Binder edits against CLUMA_CG017681 from Clunio marinus

The target was CLUMA_CG017681, isoform A, from the midge Clunio marinus, possibly just one domain of it. The site was a largely hydrophobic patch of strands and neighbouring loops.

Target sequence: MMKLIVALTLLLAVTNVSGNFWRDCGDGTPAPNWVTSPFCDAVRCTVTRGGTLLGQAQHTSPRSYSQLIIRFTAFVLGIPVVIPNTPGNENACTQLADGVTCPTPANTPIVWNINLPIPTTVPALNNAPVRIELSEGGTSVVCAMVTAIIL

Starting design, a 73-residue helical minibinder: QSPEEMEAEEFRRLMMPVLRTHARQNNMPNFTPEERERRLREKAEEFAKLSPSARDETMRQLRQLLRFLQSQQ

Predicted starting complex, target first:
Amino acid sequence: MMKLIVALTLLLAVTNVSGNFWRDCGDGTPAPNWVTSPFCDAVRCTVTRGGTLLGQAQHTSPRSYSQLIIRFTAFVLGIPVVIPNTPGNENACTQLADGVTCPTPANTPIVWNINLPIPTTVPALNNAPVRIELSEGGTSVVCAMVTAIIL
Amino acid sequence: QSPEEMEAEEFRRLMMPVLRTHARQNNMPNFTPEERERRLREKAEEFAKLSPSARDETMRQLRQLLRFLQSQQ
Repeated sequence: MMKLIVALTLLLAVTNVSGNFWRDCGDGTPAPNWVTSPFCDAVRCTVTRGGTLLGQAQHTSPRSYSQLIIRFTAFVLGIPVVIPNTPGNENACTQLADGVTCPTPANTPIVWNINLPIPTTVPALNNAPVRIELSEGGTSVVCAMVTAIIL
Repeated sequence: QSPEEMEAEEFRRLMMPVLRTHARQNNMPNFTPEERERRLREKAEEFAKLSPSARDETMRQLRQLLRFLQSQQ
């Protein structure tokens, strides 16, 4: 009976957490329509150095994109630090779902895959802001911020 | 020299190469010696306001960040 009450209390505490773990970047760049990841709960994402952050996001754009680059930036002590990605993984045109390629169709939901290997040399971080963005020709076209724990 | 002054001096010693390396890697030509010193002063002032445990955690992150940035060279 005691163990059941504790278990129920924990379930209720978990179900009372709400909201998106991602938010817009605060600079006018559109946020994704949605983001999903098995590494994220309702509040933050947790990854391990040497592991890989996996997920998906969707964006609908009023125009076609001929180029899309994914960039991940962690903010460490207020200093923006780009987390290096492999050349194949940073090219979002090769990471689109459902056979979509660049040039992307306008006014159509586009799903893109998130695949970021975490270098073992990245600092261990507790609740660090991380910016995830797609850019075309150096201009950000989709941007999300998440709070991350890097173990 | 007090332990707090030694810690603040160590913070400045580690933060300077972090700022310099960051500017180099991001091609920041407007990062003059004056701007670098201004940023260092701002960071040092923020550091001085932290609790002792927060300063310890900040020093740990700073050392790891410096190593990470140097590994990208």

Every structure, gain and loss described here was computed rather than measured. Initially, the binder's first helix lay against target Ile79 and Pro80, its second reached the backbone of target Leu77, and its third covered target Val76, Leu77, Val81, Pro84 and Thr121 through Ala124. Each trial edited the incumbent, the best design so far, and was compared with it.

Trial 1. There was reason to expect that p.Met15Asn + p.Lys43Met made binding much weaker. Binder Met15, in the first helix, had grazed target Leu77 and Ile79, while binder Lys43, in the second, had hydrogen-bonded to the Leu77 backbone. The variant could not be placed confidently. Methionine's side chain cannot donate that bond and asparagine suits greasy neighbours poorly, so either edit might have been responsible.

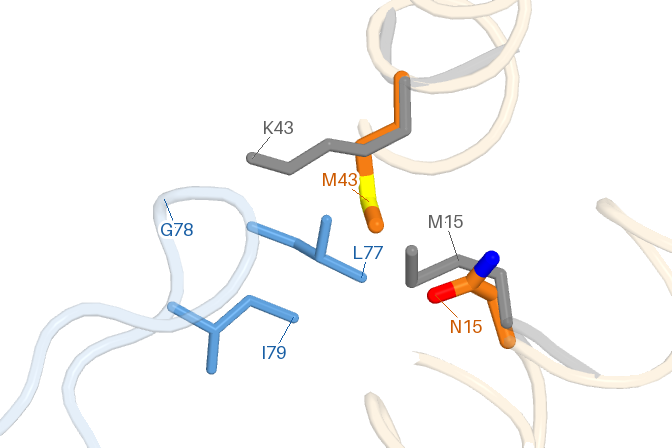
Edits p.Met15Asn + p.Lys43Met laid onto the earlier pose near target Leu77 and Ile79, with old side chains gray, new ones orange and target residues blue. Here and below, any dashes link polar atoms that lie close in one sampled model; only those that persist from model to model count as bonds in the text.

Trial 2. The p.His22Tyr + p.Leu69Gln variant's predicted grip was far looser than before. Like the histidine, binder Tyr22 rested on target Ile79 and Pro80, but it lacked the hydrogen bond to the Pro80 backbone, a plausible cost. In the third helix, Gln69 gave up leucine's faint touch on target Val81, although binder Leu65 gained contact there.

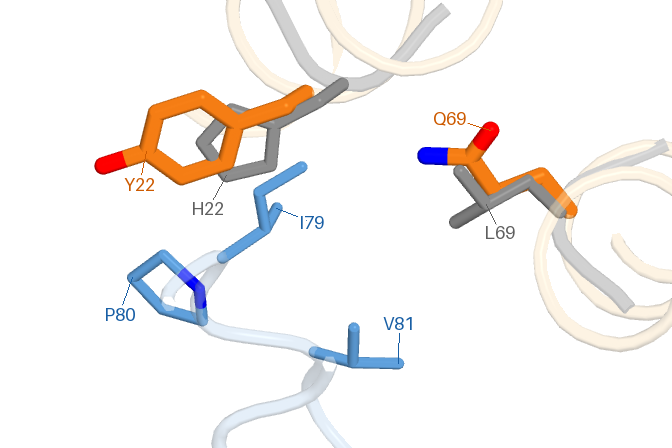
Edits p.His22Tyr + p.Leu69Gln beside target Ile79, Pro80 and Val81.

Trial 3. For predicted binding, p.Gln61Ile + p.Gln64Glu was beneficial. In the third helix, Ile61 kept glutamine's contact with target Leu77 and also reached target Leu125. Binder Glu64 retained the packing on target Pro123 and the hydrogen bond to the Ala124 backbone, while its charge added a salt bridge with target Arg49. Either could explain the gain, and both were carried forward in the new incumbent.

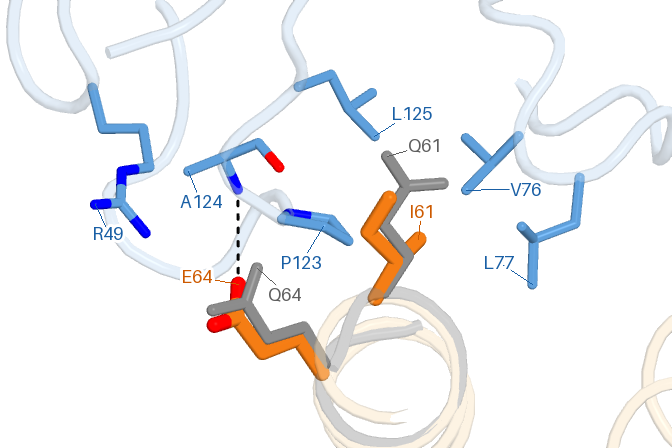
Edits p.Gln61Ile + p.Gln64Glu among target Arg49, Leu77, Pro123, Ala124 and Leu125.

Trial 4. With p.Lys43Ser + p.Glu64Ala + p.Phe68Gly, much weaker binding was expected. No reliable pose emerged. The edits removed the lysine reaching target Leu77, the glutamate paired with target Arg49, and the ring covering target Val81 and Thr121 through Pro123. Glycine might also have destabilised the third helix.

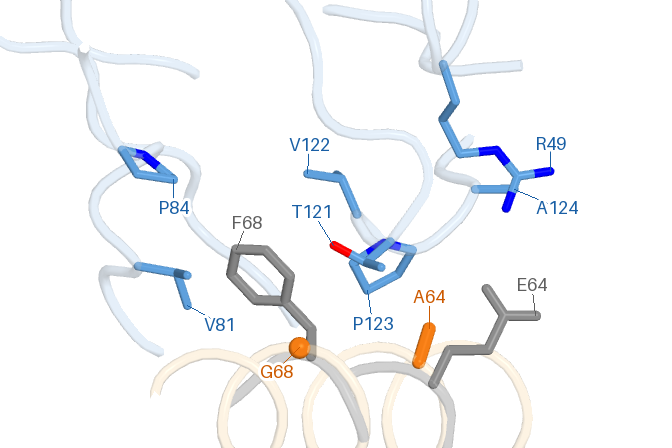
Edits p.Glu64Ala + p.Phe68Gly laid onto the earlier pose near target Arg49, Val81 and Thr121 through Ala124.

Trial 5. The p.Leu19Gln + p.Phe68Tyr variant was modelled as holding the target far more loosely. Binder Leu19, in the first helix, had leaned on target Ile79, whereas polar Gln19 made no lasting contact. Binder Tyr68 kept target Val81, Thr121 and Val122 but exchanged Pro123 for Pro119. The lost packing, or a hydroxyl in hydrophobic surroundings, could have been the cause.

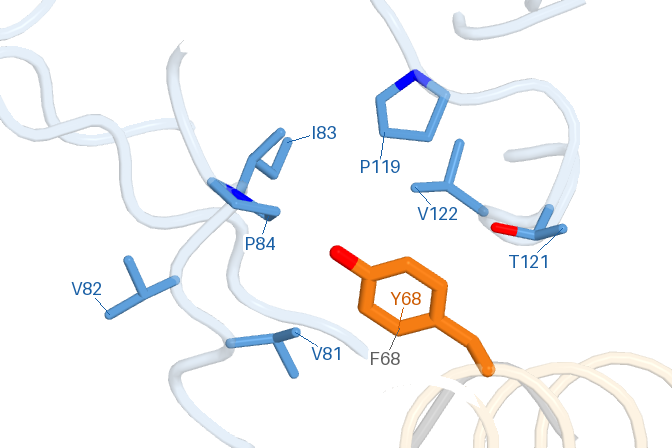
Edit p.Phe68Tyr among target Val81, Pro119, Thr121 and Val122.

Trial 6. For computed binding, p.Val18Ile + p.Arg60Ser was very harmful. The variant's placement was uncertain. Binder Val18 had only brushed target Ile79, and isoleucine was a modest enlargement. Binder Arg60 had hydrogen-bonded to the backbone of target Ala124, probably beyond serine's reach, making that the likelier, though untested, explanation.

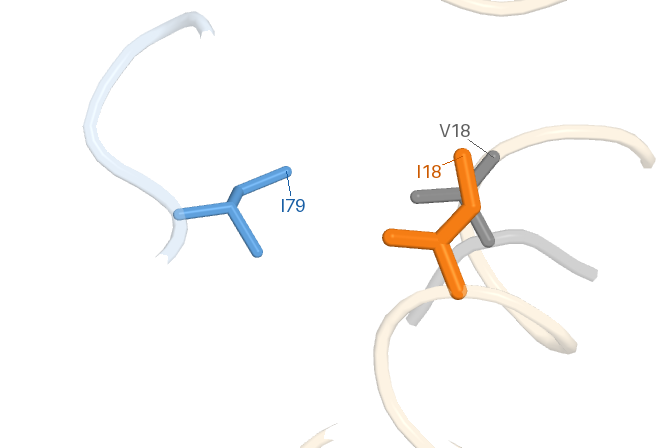
Edit p.Val18Ile next to target Ile79.

Trial 7. The prediction for p.Val18Leu + p.His22Trp + p.Arg60Asp was much weaker binding. No dependable pose was found. Leucine and tryptophan added bulk facing target Ile79 and Pro80, possibly disturbing the bond His22 had made to Pro80. Aspartate could not replace arginine as a donor to the backbone of target Ala124.

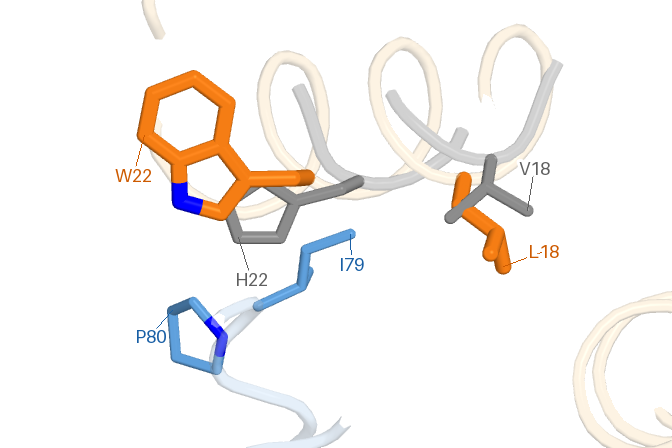
Edits p.Val18Leu + p.His22Trp laid onto the earlier pose beside target Ile79 and Pro80.

Trial 8. With p.Lys43Ala + p.Glu57Leu + p.Ile61His, the predicted grip loosened greatly. The complex could not be modelled with confidence. Alanine removed the donor to target Leu77, and histidine put a polar ring where isoleucine had contacted target Leu77 and Leu125. Binder Glu57 had only skimmed target Asn126, so its replacement seemed less suspect.

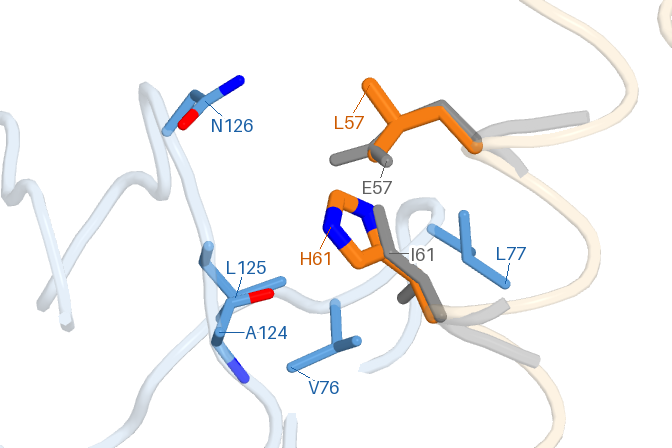
Edits p.Glu57Leu + p.Ile61His laid onto the earlier pose near target Leu77, Leu125 and Asn126.

Trial 9. For modelled binding, p.Leu19Met + p.Ser71Ala was harmful. Although hydrophobic, binder Met19 did not maintain leucine's contact with target Ile79, suggesting that shape mattered too. Late in the third helix, Ala71 lost serine's marginal contact with target Thr121.

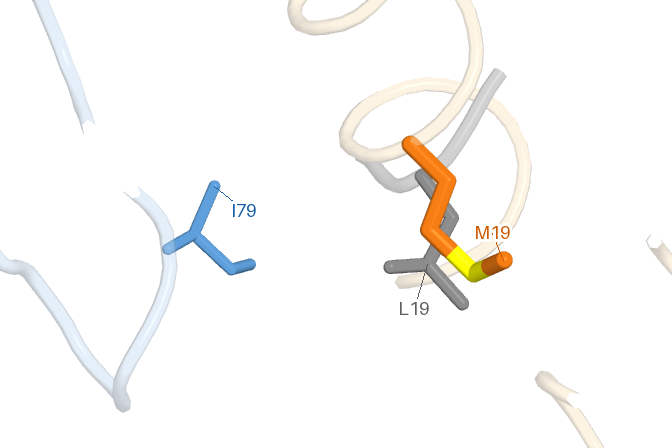
Edit p.Leu19Met near target Ile79.

Trial 10. There was reason to expect that p.Lys43Phe + p.Leu62Glu weakened binding greatly. The variant had no convincing pose. Both binder positions had engaged target Leu77, Lys43 through its backbone and Leu62 by packing. Phenylalanine offered no side-chain donor, and glutamate presumably put a charge against the hydrophobic leucine.

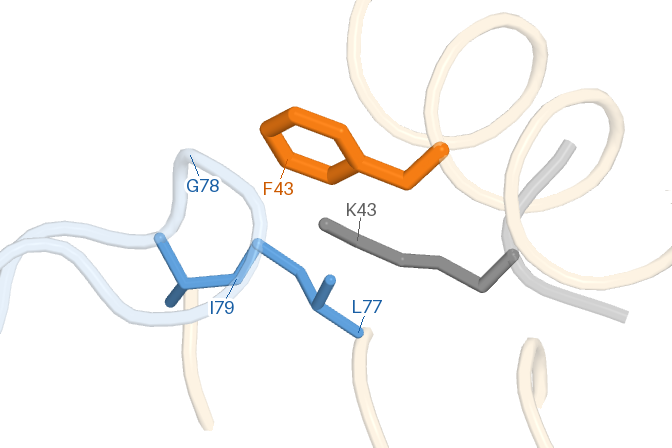
Edit p.Lys43Phe near target Leu77, Gly78 and Ile79.

Trial 11. The p.Thr58Leu + p.Glu64Ala variant's computed hold was far looser. Binder Leu58, in the third helix, met target Leu77 as threonine had. Binder Ala64 still touched target Pro123 but lost both the Arg49 salt bridge and the Ala124 hydrogen bond. That pointed to the missing glutamate, without clearing the larger residue at 58.

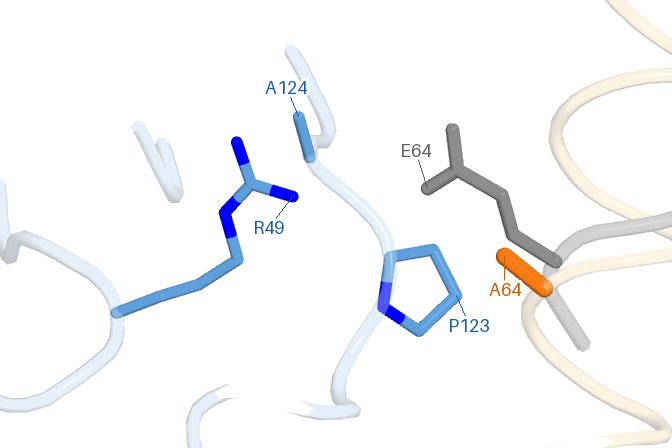
Edit p.Glu64Ala facing target Arg49, Pro123 and Ala124.

Trial 12. For predicted binding, p.Glu64Phe + p.Leu65Glu + p.Phe68Tyr was severely harmful. No trustworthy pose resulted. The edits removed the partner for target Arg49, put a charge where leucine had covered target Val76 and Val81, and added a hydroxyl to the ring over target Val122. Each plausibly mismatched its surroundings.

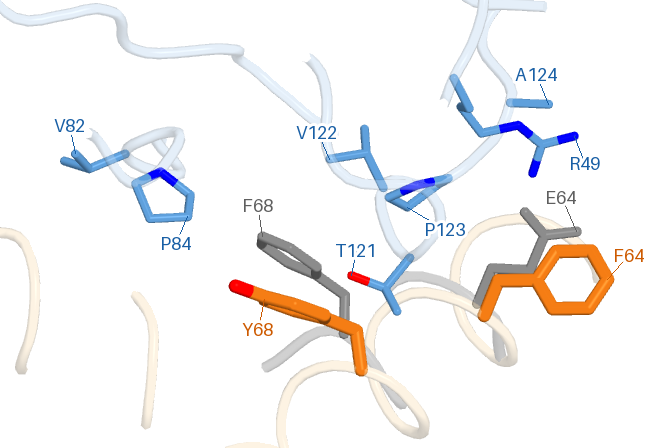
Edits p.Glu64Phe + p.Phe68Tyr laid onto the earlier pose near target Arg49 and Thr121 through Ala124.

Trial 13. With p.His22Asn + p.Arg24Glu + p.Asn26Gln, stronger binding was expected. Binder Asn22 gave up histidine's packing on target Ile79 and Pro80 but kept the hydrogen bond to the Pro80 backbone. Binder Gln26, longer than the unengaged asparagine, also bonded to that backbone and lay against target Val82, a likely source of the gain. Position 24 made no persistent contact before or after. All three first-helix edits passed into the new incumbent.

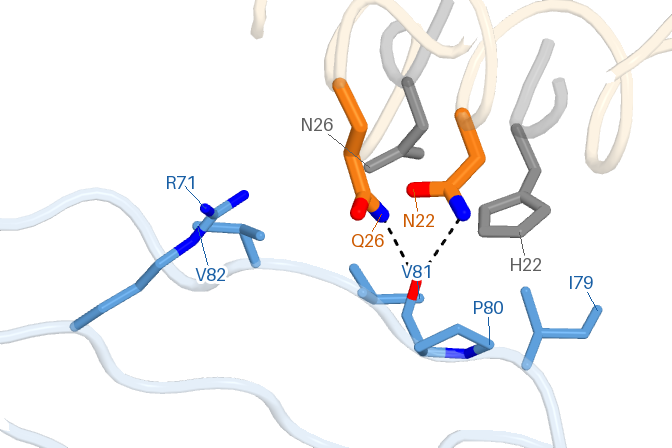
Edits p.His22Asn + p.Asn26Gln along target Ile79, Pro80 and Val82.

Trial 14. The p.Val18Ala + p.Asn22Arg + p.Leu62Phe variant's predicted grip was much looser. Binder Ala18 lost a light touch on target Ile79, Arg22 reached Ile79 while keeping the bond to target Pro80, and Phe62 stayed on target Leu77. Elsewhere, binder Gln26 and Lys43 lost their hydrogen bonds to the target backbone, perhaps because the bulkier side chains shifted the fit.

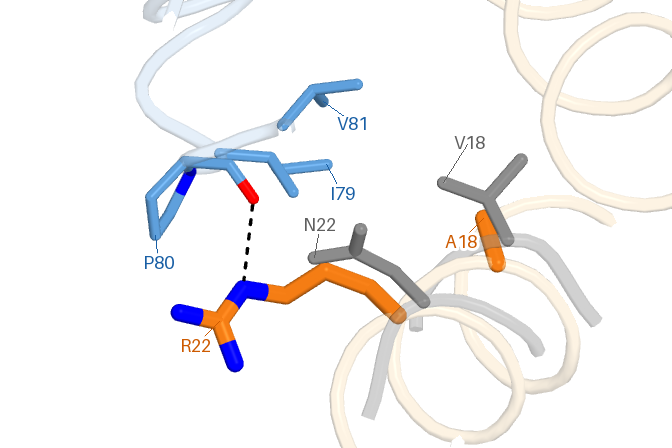
Edits p.Val18Ala + p.Asn22Arg beside target Ile79, Pro80 and Val81.

Trial 15. For computed binding, p.Leu19Phe + p.Thr58Ala was detrimental. Binder Phe19 remained on target Ile79, but Ala58 scarcely reached target Leu77. Binder Asn27 picked up target Val82, while Gln26 lost its contacts with target Pro80 and Val82, and Glu64 its salt bridge. These distant changes suggested that the binder had settled differently.

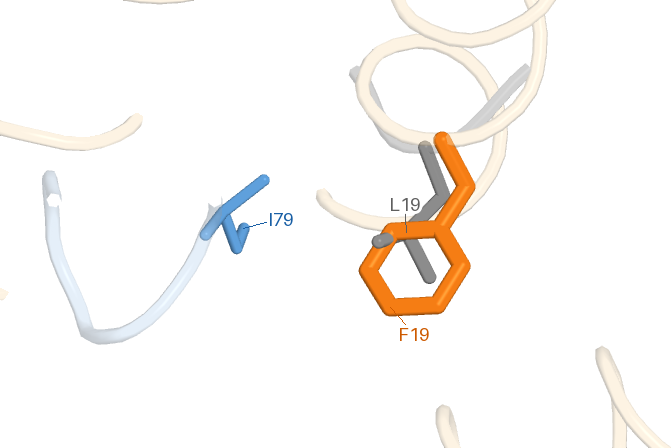
Edit p.Leu19Phe against target Ile79.

Trial 16. The expectation for p.Lys43Phe + p.Thr58Ile + p.Ser71Asn was far weaker binding. Binder Phe43 merely grazed target Leu77, where lysine had bonded to the backbone. Binder Ile58 preserved the packing on Leu77, and Asn71 the faint contact with target Thr121, leaving the lost hydrogen bond as the most evident explanation.

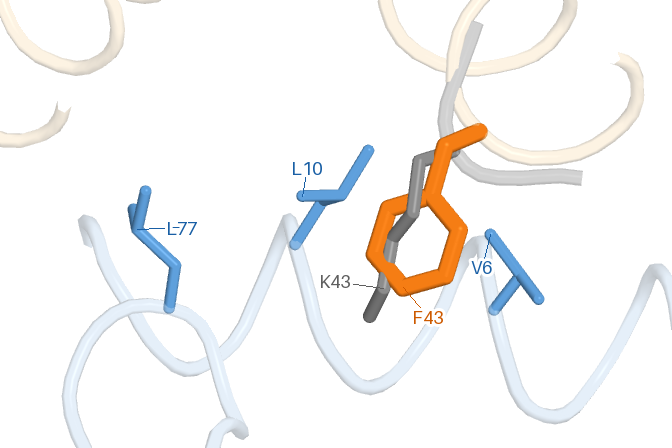
Edit p.Lys43Phe, with the old binder laid onto the new pose, near target Val6, Leu10 and Leu77.

Trial 17. The p.Ile61Val + p.Leu65Ile variant's modelled grip was looser than before. Both side chains kept their hydrophobic partners and added target Pro123, and binder Asn22 gained target Ile79. However, binder Glu64 lost its links to target Arg49 and Ala124, and the extra packing apparently did not compensate.

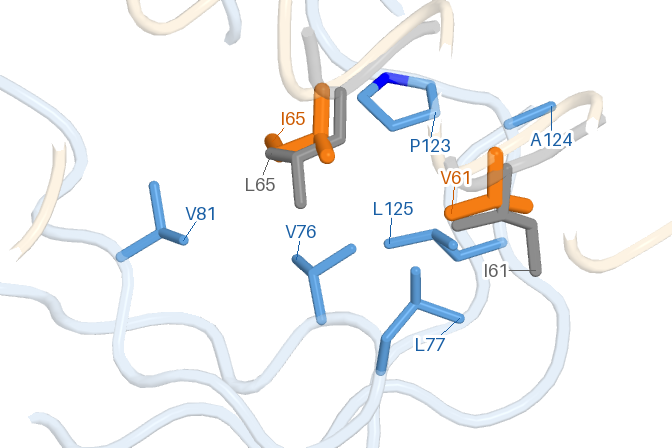
Edits p.Ile61Val + p.Leu65Ile among target Val76, Leu77, Val81, Pro123 and Leu125.

The best design came from trial 13 and carried p.His22Asn + p.Arg24Glu + p.Asn26Gln + p.Gln61Ile + p.Gln64Glu. It was predicted to bind far better than the start, with a confidently modelled interface.

Final design: QSPEEMEAEEFRRLMMPVLRTNAEQQNMPNFTPEERERRLREKAEEFAKLSPSARDETMRILRELLRFLQSQQ

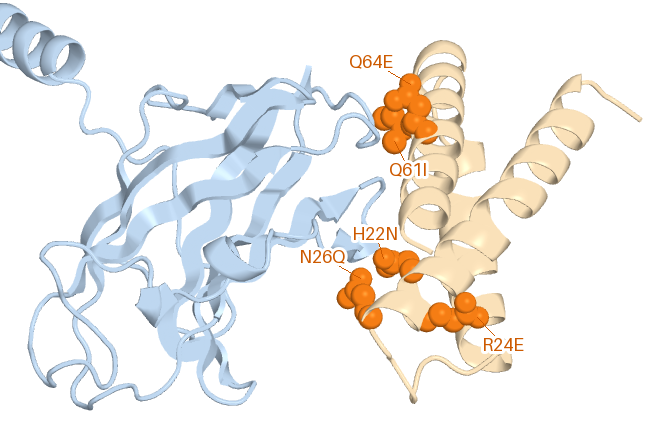
The final complex, with the target pale blue, the binder pale orange and side chains differing from the start as orange spheres.

Because edits always came in groups, the preferences at single positions remained inferences. The predictions favoured a hydrophobic centre, with binder Thr58, Ile61 and Leu62 around target Leu77, Met15 and Leu19 on target Ile79, Leu65 on target Val76 and Val81, and Phe68 across target Val81, Pro119, Thr121 and Val122. At the edge, binder Gln72 rested on target Pro84.

Around that centre, they favoured polar side chains able to reach the target's backbone: Asn22 and Gln26 for Pro80, Lys43 for Leu77, and Arg60 and Glu64 for Ala124, with the glutamate also pairing with target Arg49. They argued against removing these polar anchors, introducing charge at binder positions 62 or 65, and replacing Leu19 or Phe68. Even conservative hydrophobic swaps fared worse when the surrounding hydrogen bonds and salt bridge were lost with them.